# Mutating a nanobody against a DUF2249 protein

The target is a DUF2249 domain-containing protein from Pseudomonadota: MEGSDEILVDARGLAAPEPLERVMDALDTLGPGQTIRLLLHREPFPLYELLAERGYAHATHEDVEGNYVILIRSSHDPTAPPARE

The starting nanobody, numbered sequentially like the target: QVQLVESGGGLVQAGDSLRVSCAGSGFISNIGIMGWFRQAPGKEREFVASIIFRDFTRYADSVRGRFTISRDNAESMMYLQMNSLKPEDTAVYYCAARKDHFGRLDDPESYDYWGQGTQVTVSS

Predicted structure:
């Protein structure tokens, strides 16, 4: 169920500014009940400030390979899955 | 390889407005994050404002509501509009740019390219 409502953005290894551009594009398409799954090699602190200002919540964890997985959803969508599990 | 040049500084009275500009050259169009810092005599360089692309902006608390950062990527320009200037705004203003999208916006060590600075003096 959760996988069908996910938008995958794998930006690992991409040179600036492409990771931010791809996340911004995905945010434009994010609808009710959807979550963006963002993959990066480093924690993206500037993105967190941008997300909060634009009404998005995020939850971040590291996978077993050391990648950062950032789950992003609208803060104002009570039907969306929690960004943090 | 990226070069930044500030202009538009000067001497103004408290309460006045002033706009400083930052012209970029080199690979500036690939830069997603730029900012303004300032340094007053005897003080450390401090964060003023930052912008991601043309949209998201962040301001130091001391300038929020008075200063506006903006950017024109097509012309490789960044601006800082400073309204309601105060004597404590007196400083050399530096524009800065960074390739790193991971370090915090207000950390000067996360910025790779710096201009030479432009003096802004606000007399009381």
């Amino acid at each position: 169920m959760e996988g069908s409502d996910e938008i995958l953005v794998d930006a690992r290894g991409l040179a600036a500014p492409e990771p931010l551009e791809r996340v911004m594009d995905a945010l434009d398409t994010l609808g009710p009940g959807q979550t963006i799954r963002l993959l990066l090699h480093r924690e993206p602190f500037p993105l967190y400030e941008l997300l909060a200002e634009r009404g998005y919540a995020h939850a971040t964890h590291e996978d077993v390979e050391g990648n950062y997985v950032i789950l992003i959803r609208s803060s104002h969508d009570p039907t969306a899955p929690p960004a943090r599990e | 390889q990226v070069q930044l040049v500030e202009s538009g500084g000067g001497l103004v009275q408290a309460g006045d407005s002033l706009r400083v500009s930052c012209a970029g050259s080199g690979f500036i169009s690939n830069i997603g994050i730029m900012g303004w810092f300032r340094q007053a005599p005897g003080k450390e360089r401090e964060f003023v404002a930052s912008i991601i692309f043309r949209d998201f902006t962040r301001y130091a608390d001391s300038v929020r509501g008075r200063f506006t950062i903006s950017r024109d990527n097509a012309e490789s320009m960044m601006y800082l509009q400073m309204n309601s200037l105060k004597p404590e705004d007196t400083a050399v203003y530096y524009c800065a740019a960074r390739k790193d999208h991971f370090g915090r916006l207000d950390d000067p060590e996360s910025y790779d390219y710096w201009g030479q600075g432009t003096q802004v003096t606000v007399s009381s």

All structures and binding outcomes here are computed predictions rather than measurements.

## CDR3 and the target's L40–P46 stretch

Q: Would ordering N30→P + F102→H + G103→E give me a better predicted binder than the starting design?

A: No, a far worse one. The binder's F102 normally rests against target L40, R42, E43 and P44, with a backbone hydrogen bond to F45, while N30 and G103 only graze the target. The variant has no reliable pose. Making position 102 smaller and more polar is a plausible cause, but the other mutations could contribute.

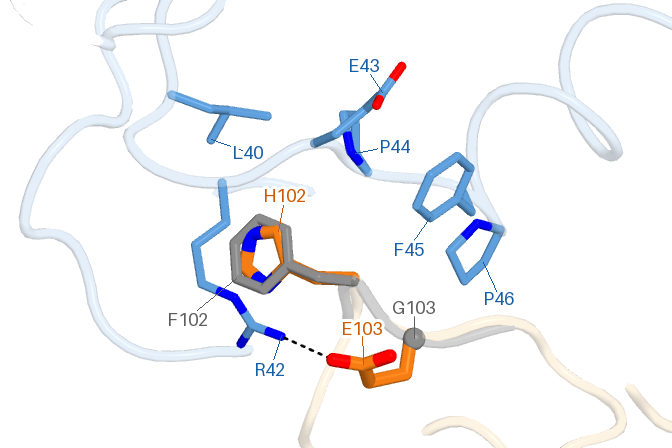
F102→H + G103→E near target L40 and R42–P46, with old side chains gray, new ones orange and target residues blue. Dashes in these pictures mark polar contacts in a single prediction; the text goes by what most predictions agree on, which may be fewer bonds.

Q: What is the predicted consequence of F102→N + G103→N for target engagement?

A: Probably much weaker engagement. Again the model cannot place the binder with confidence. A small amide likely cannot cover the surface that the phenyl ring covers, and replacing glycine may also restrict the loop.

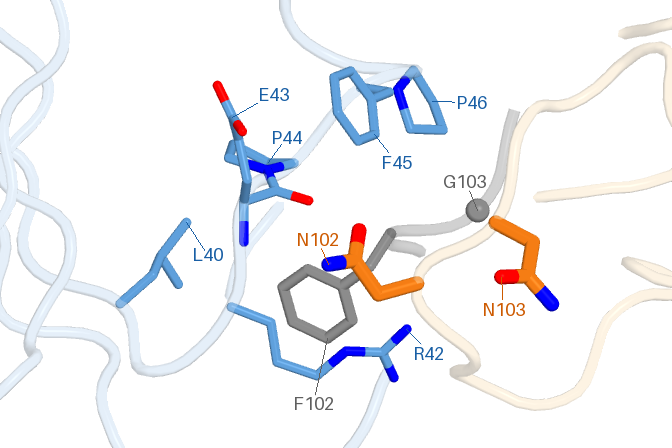
F102→N + G103→N laid onto the earlier pose, near target L40 and R42–P46.

## CDR2 and the target's helices

Q: True or false: I52→M + R54→Y + R58→K strengthens predicted binding.

A: True, it improves. The binder's R54 has no steady contact, whereas Y54 lies against target L20, M24, L50 and R54, with a backbone hydrogen bond to that arginine. M52 keeps the contacts with target P46 and L50, and K58 keeps the salt bridge to target E49. A few neighboring contacts lapse. A ring covering exposed hydrophobic residues is the likeliest gain, though it is not tested alone. All three mutations carry forward.

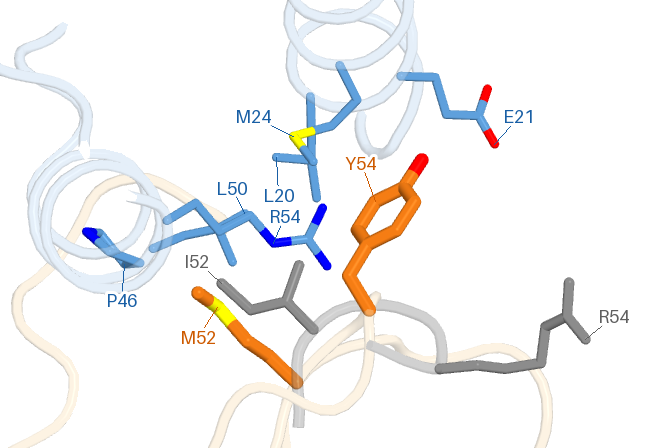
I52→M + R54→Y near target L20, M24, P46, L50 and R54.

## The CDR3 tip and binder position 54

Q: Is Y54→M + F102→D + L105→N predicted to bind more strongly than the best design so far?

A: No, far more weakly, with no dependable pose. Both rings go, along with the leucine that covers target P46. Aspartate at 102 would also bring negative charge near target E43, so several explanations compete.

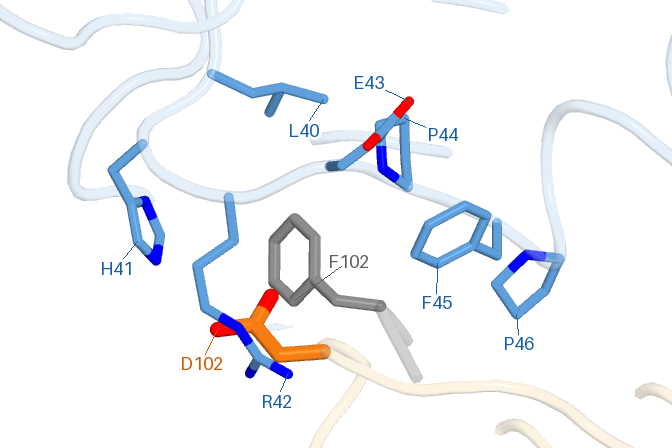
F102→D laid onto the earlier pose, near target L40–P46.

Q: Would ordering H101→W + F102→R give me a better predicted binder?

A: No, a much worse one, lacking a credible pose. The binder's H101 sits against target A16 and P17, where tryptophan may be too bulky. Arginine at 102 would put positive charge beside target R42 and hydrophobic L40.

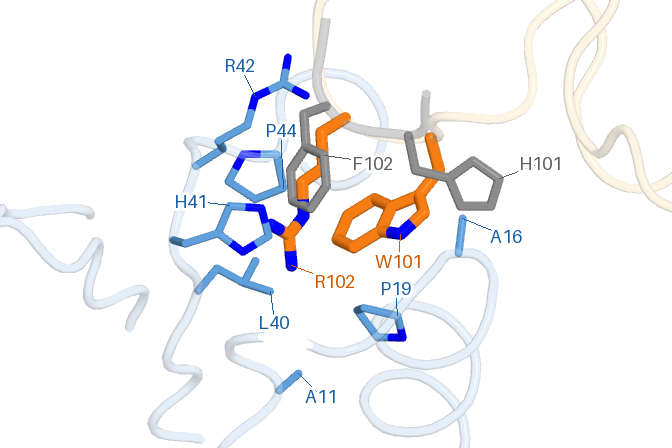
H101→W + F102→R laid onto the earlier pose, near target A16, L40, R42 and P44.

Q: What does the model predict for target engagement after H101→V + L105→M?

A: Probably weaker engagement. V101 gives up the contacts with target A16 and P17 and only brushes P46, while M105 covers P46 as leucine does. The binder's I33 and M52 gain contacts, evidently without compensating. Either mutation could be responsible.

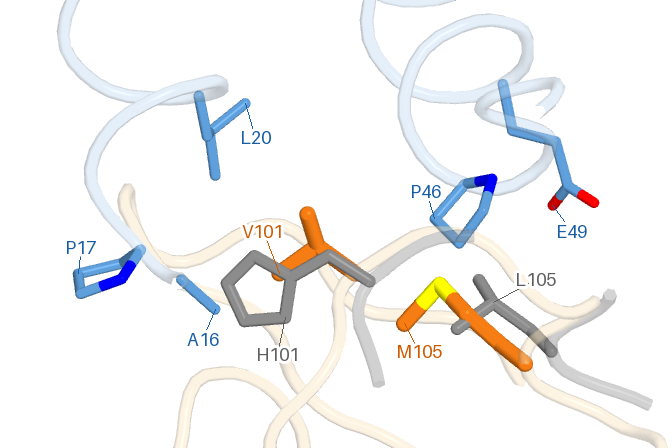
H101→V + L105→M near target A16, P17, P46 and E49.

Q: True or false: Y54→M + F102→V strengthens predicted binding.

A: False; it gets far weaker, and no trustworthy pose emerges. Both replacements are hydrophobic, which suggests that greasiness alone is insufficient. At least one of these sites seems to need a broad, flat ring.

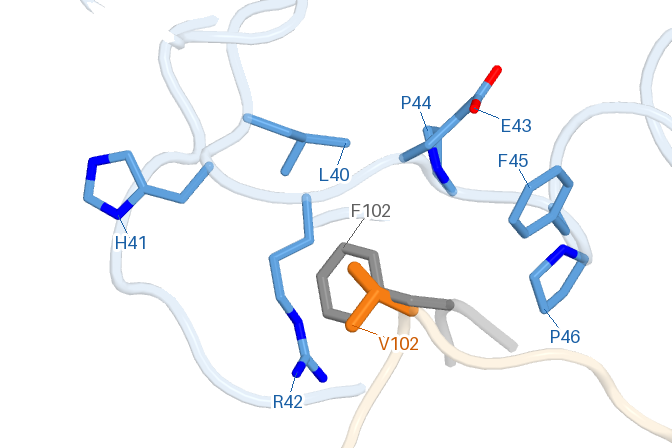
F102→V near target L40–P46.

## Across CDR2 and CDR3

Q: Is F53→M + Y54→F + D100→Y a stronger predicted binder than the best design so far?

A: No, much weaker, and its placement is uncertain. The binder's D100 forms a salt bridge with target R42 that tyrosine cannot replace. That loss may matter, but the side chains facing target P17, L20 and M24 change too.

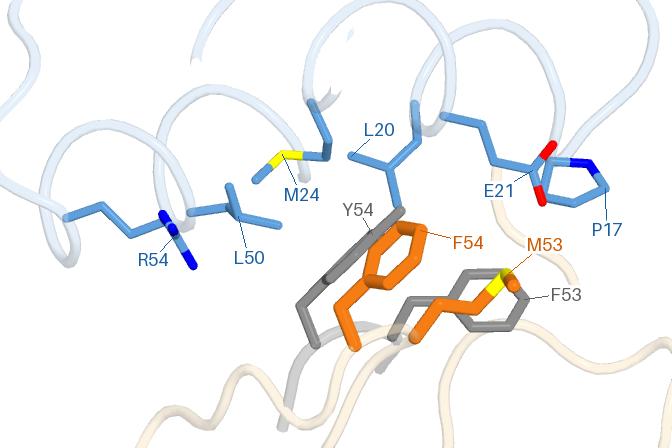
F53→M + Y54→F near target P17, L20, M24, L50 and R54.

Q: Would ordering R98→H + R104→M + L105→P give me a better predicted binder?

A: No, a far worse one, without a reliable pose. The binder's R104 and L105 normally cover target F45 and P46, and R98 skims P46. Proline restricts the backbone and might distort CDR3, though this round cannot separate that from the loss of the arginines.

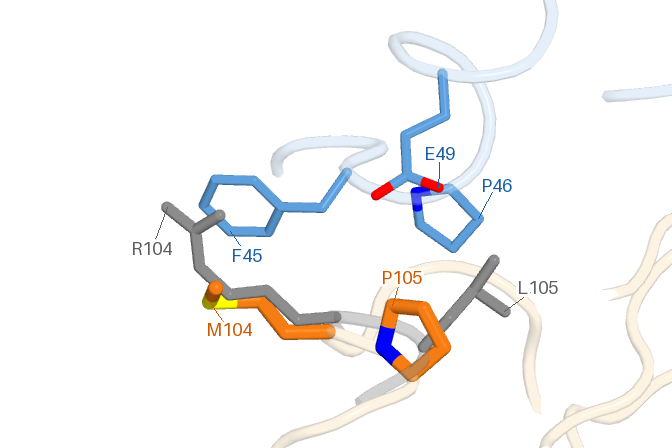
R104→M + L105→P near target F45, P46 and E49.

Q: How is M52→V + F53→M + K58→Y expected to affect target engagement?

A: It probably weakens greatly, and the model finds no convincing arrangement. Tyrosine cannot reproduce lysine's salt bridge with target E49, and the shorter valine may fall short of target P46 and L50. The part played by M53 is unresolved.

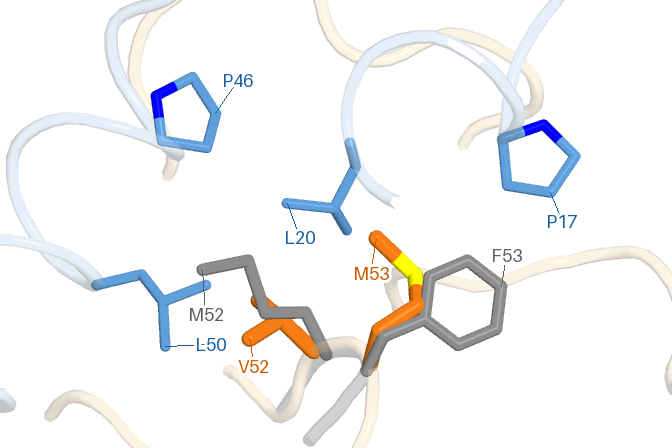
M52→V + F53→M laid onto the earlier pose, near target P17, L20, P46 and L50.

Q: True or false: N30→S + F102→Y strengthens predicted binding.

A: False; it is essentially unchanged. Neither residue at binder position 30 holds a steady contact. Y102 reproduces the phenylalanine's contacts and its backbone hydrogen bond to target F45, although the binder's M52 slips off target L50. The site apparently accepts an added hydroxyl without rewarding it. Neither mutation is kept.

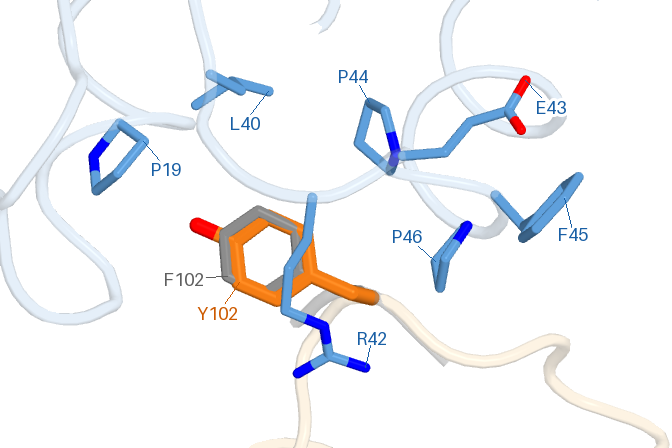
F102→Y near target L40 and R42–P46.

Q: Is R98→W + H101→L + R104→I predicted to bind more strongly than the best design so far?

A: No, far more weakly. Hydrophobic residues replace polar ones facing target A16, P17, F45 and P46, and the pose becomes unreliable. The new shapes may fit poorly, or the lost positive charge may matter against this acidic target.

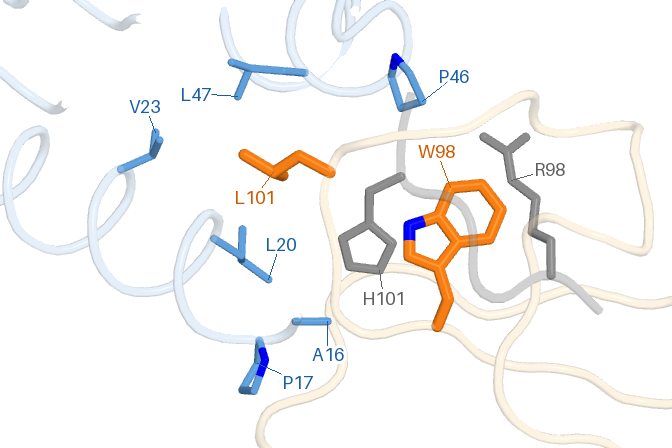
R98→W + H101→L near target A16, P17, L20 and P46.

Q: Would ordering Y54→R + K58→H give me a better predicted binder?

A: No, a worse one. The binder's restored R54 touches target M24 and forms a salt bridge with D25, but loses tyrosine's contacts with target L20, L50 and R54. H58 still touches target E49, without a salt bridge. The new charge pair apparently cannot repay these combined losses.

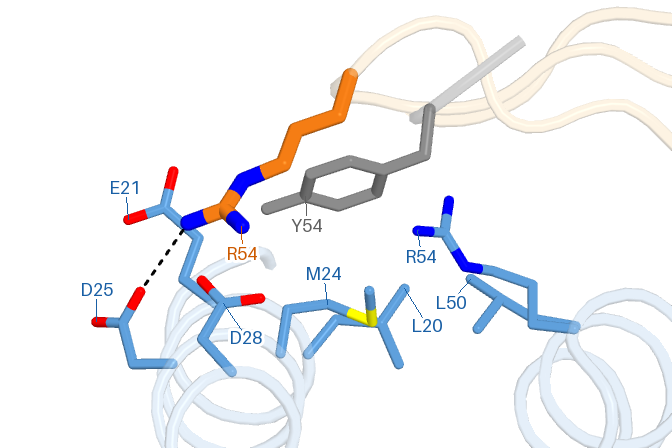
Y54→R near target L20, M24, D25, L50 and R54.

Q: What is the predicted effect of Y54→V + D100→F + L105→V on target engagement?

A: Probably much weaker engagement, with no secure pose. The valines have less reach toward target L20, M24 and P46, and phenylalanine cannot pair with the charge of target R42. Any of these could contribute.

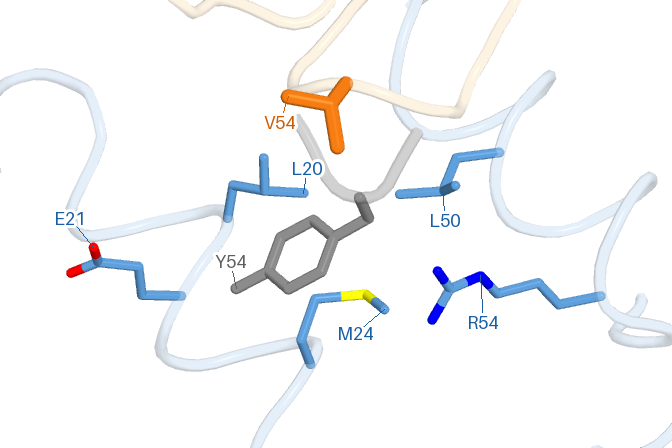
Y54→V laid onto the earlier pose, near target L20, M24, L50 and R54.

Q: True or false: F53→Y + Y54→F + R104→S strengthens predicted binding.

A: False; it gets far weaker, although the binder still docks. Y53 keeps the contacts with target P17 and L20. F54 keeps the hydrophobic contacts and backbone hydrogen bond but no longer lies against target R54. S104 scarcely reaches target F45, where arginine's long chain rests. These modest losses do not fully explain so large a drop.

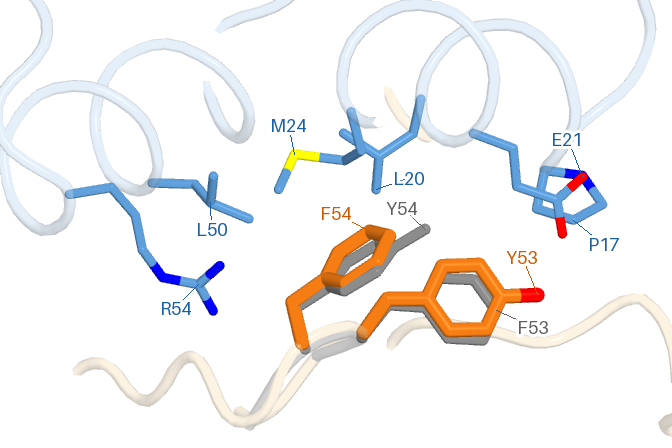
F53→Y + Y54→F near target P17, L20, M24, L50 and R54.

## Around target L20, R42 and E49

Q: Is F53→P + G103→S a stronger predicted binder than the best design so far?

A: Yes, stronger. P53 keeps contact with target L20 while releasing P17, and the binder's M52 leaves target L50. S103 forms a hydrogen bond to target R42, which glycine only grazes. The gain may come from that bond, from proline stiffening CDR2, or both. Both mutations carry forward.

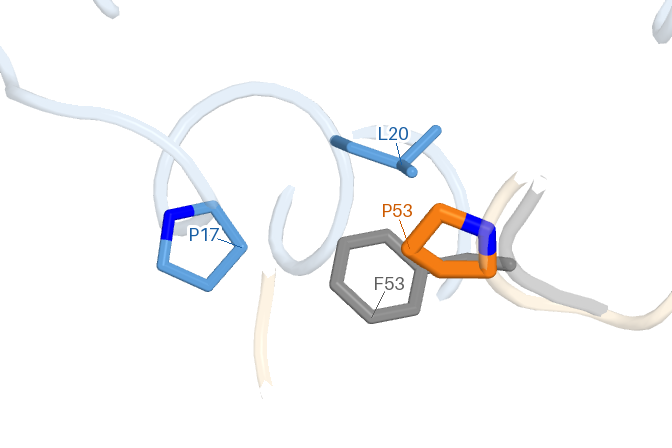
F53→P near target P17 and L20.

Q: Would ordering F102→Y + E109→S give me a better predicted binder?

A: No, an equivalent one, so neither is adopted. Y102 loses contact with target E43 but retains L40, R42, P44 and the backbone bond to F45. Binder position 109 has no steady contact either way. Tyrosine again appears interchangeable with phenylalanine.

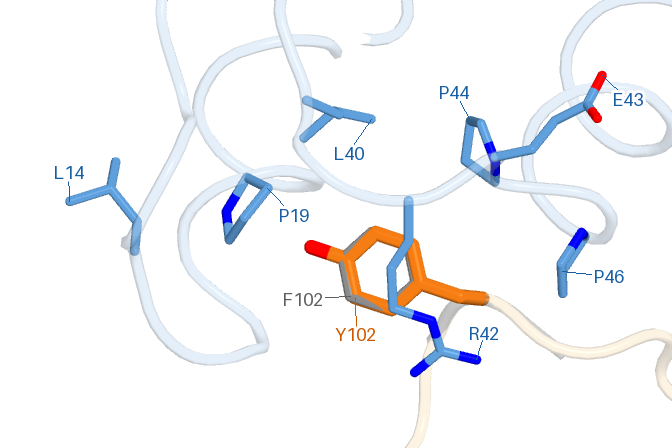
F102→Y near target L40, R42, E43 and P44.

Q: What is the predicted consequence of H101→A + F102→W + S103→A for target engagement?

A: Probably no change, and the design stays as it is. W102 holds target L40, R42 and P44 and the backbone bond to F45. A101 makes only glancing contact, and A103 loses the hydrogen bond to target R42. Either the larger ring offsets those losses or they cost little, so neither H101 nor S103 looks indispensable.

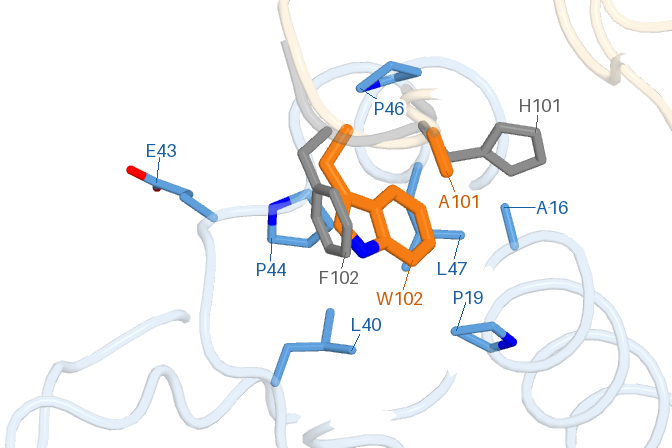
H101→A + F102→W near target A16, L40, P44 and P46.

Q: True or false: K58→S + S103→N strengthens predicted binding.

A: False; it gets weaker, and neither mutation is kept. N103 still hydrogen-bonds to target R42, while S58 offers target E49 only a hydrogen bond in place of packing and a salt bridge. The lost charge pair is the likelier cause. Since N103 permits a pose here, F102→N also becomes the main suspect in the second round.

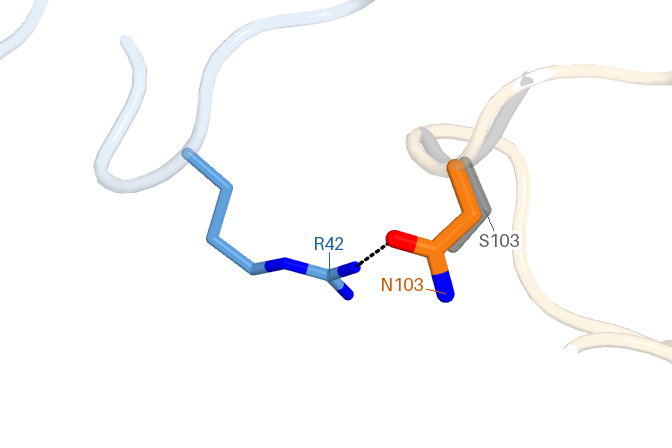
S103→N near target R42.

## What this target wants from a binder

The best design carries I52→M + F53→P + R54→Y + R58→K + G103→S. It has a confidently modeled interface and is predicted to bind far better than the start: QVQLVESGGGLVQAGDSLRVSCAGSGFISNIGIMGWFRQAPGKEREFVASIMPYDFTKYADSVRGRFTISRDNAESMMYLQMNSLKPEDTAVYYCAARKDHFSRLDDPESYDYWGQGTQVTVSS

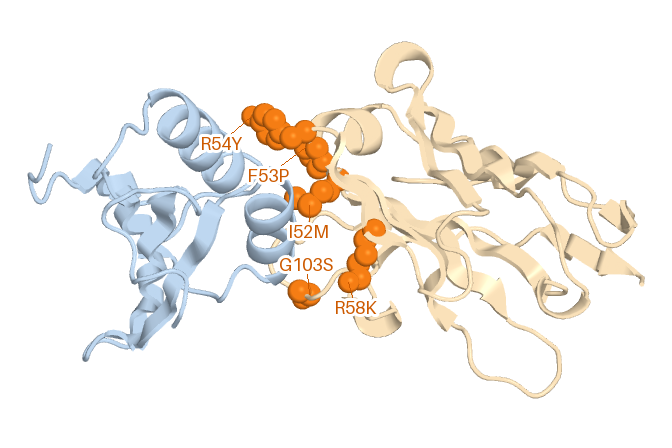
The final complex, with the target pale blue, the binder pale orange and side chains that differ from the start as orange spheres.

The predictions favor a large aromatic residue at binder position 102, against target L40, R42 and P44, with its backbone bonded to F45. Phenylalanine, tyrosine and tryptophan all serve. They also favor tyrosine at 54 over target L20 and M24, supported by M52 on target P46 and a compact P53 on target L20.

Around these hydrophobic contacts, the favored design pairs charges: lysine at 58 with target E49, and D100 with target R42, which also bonds to S103. The binder's R104 and L105 cover target F45 and P46. Its F56, never varied, lies along target E49, L50 and E53.

The predictions argue against small, aliphatic or charged residues at 102, replacing Y54, removing either salt bridge, and shortening 104 or 105. Every round combines mutations, so these preferences remain inferences, with the aromatic at 102 the best supported.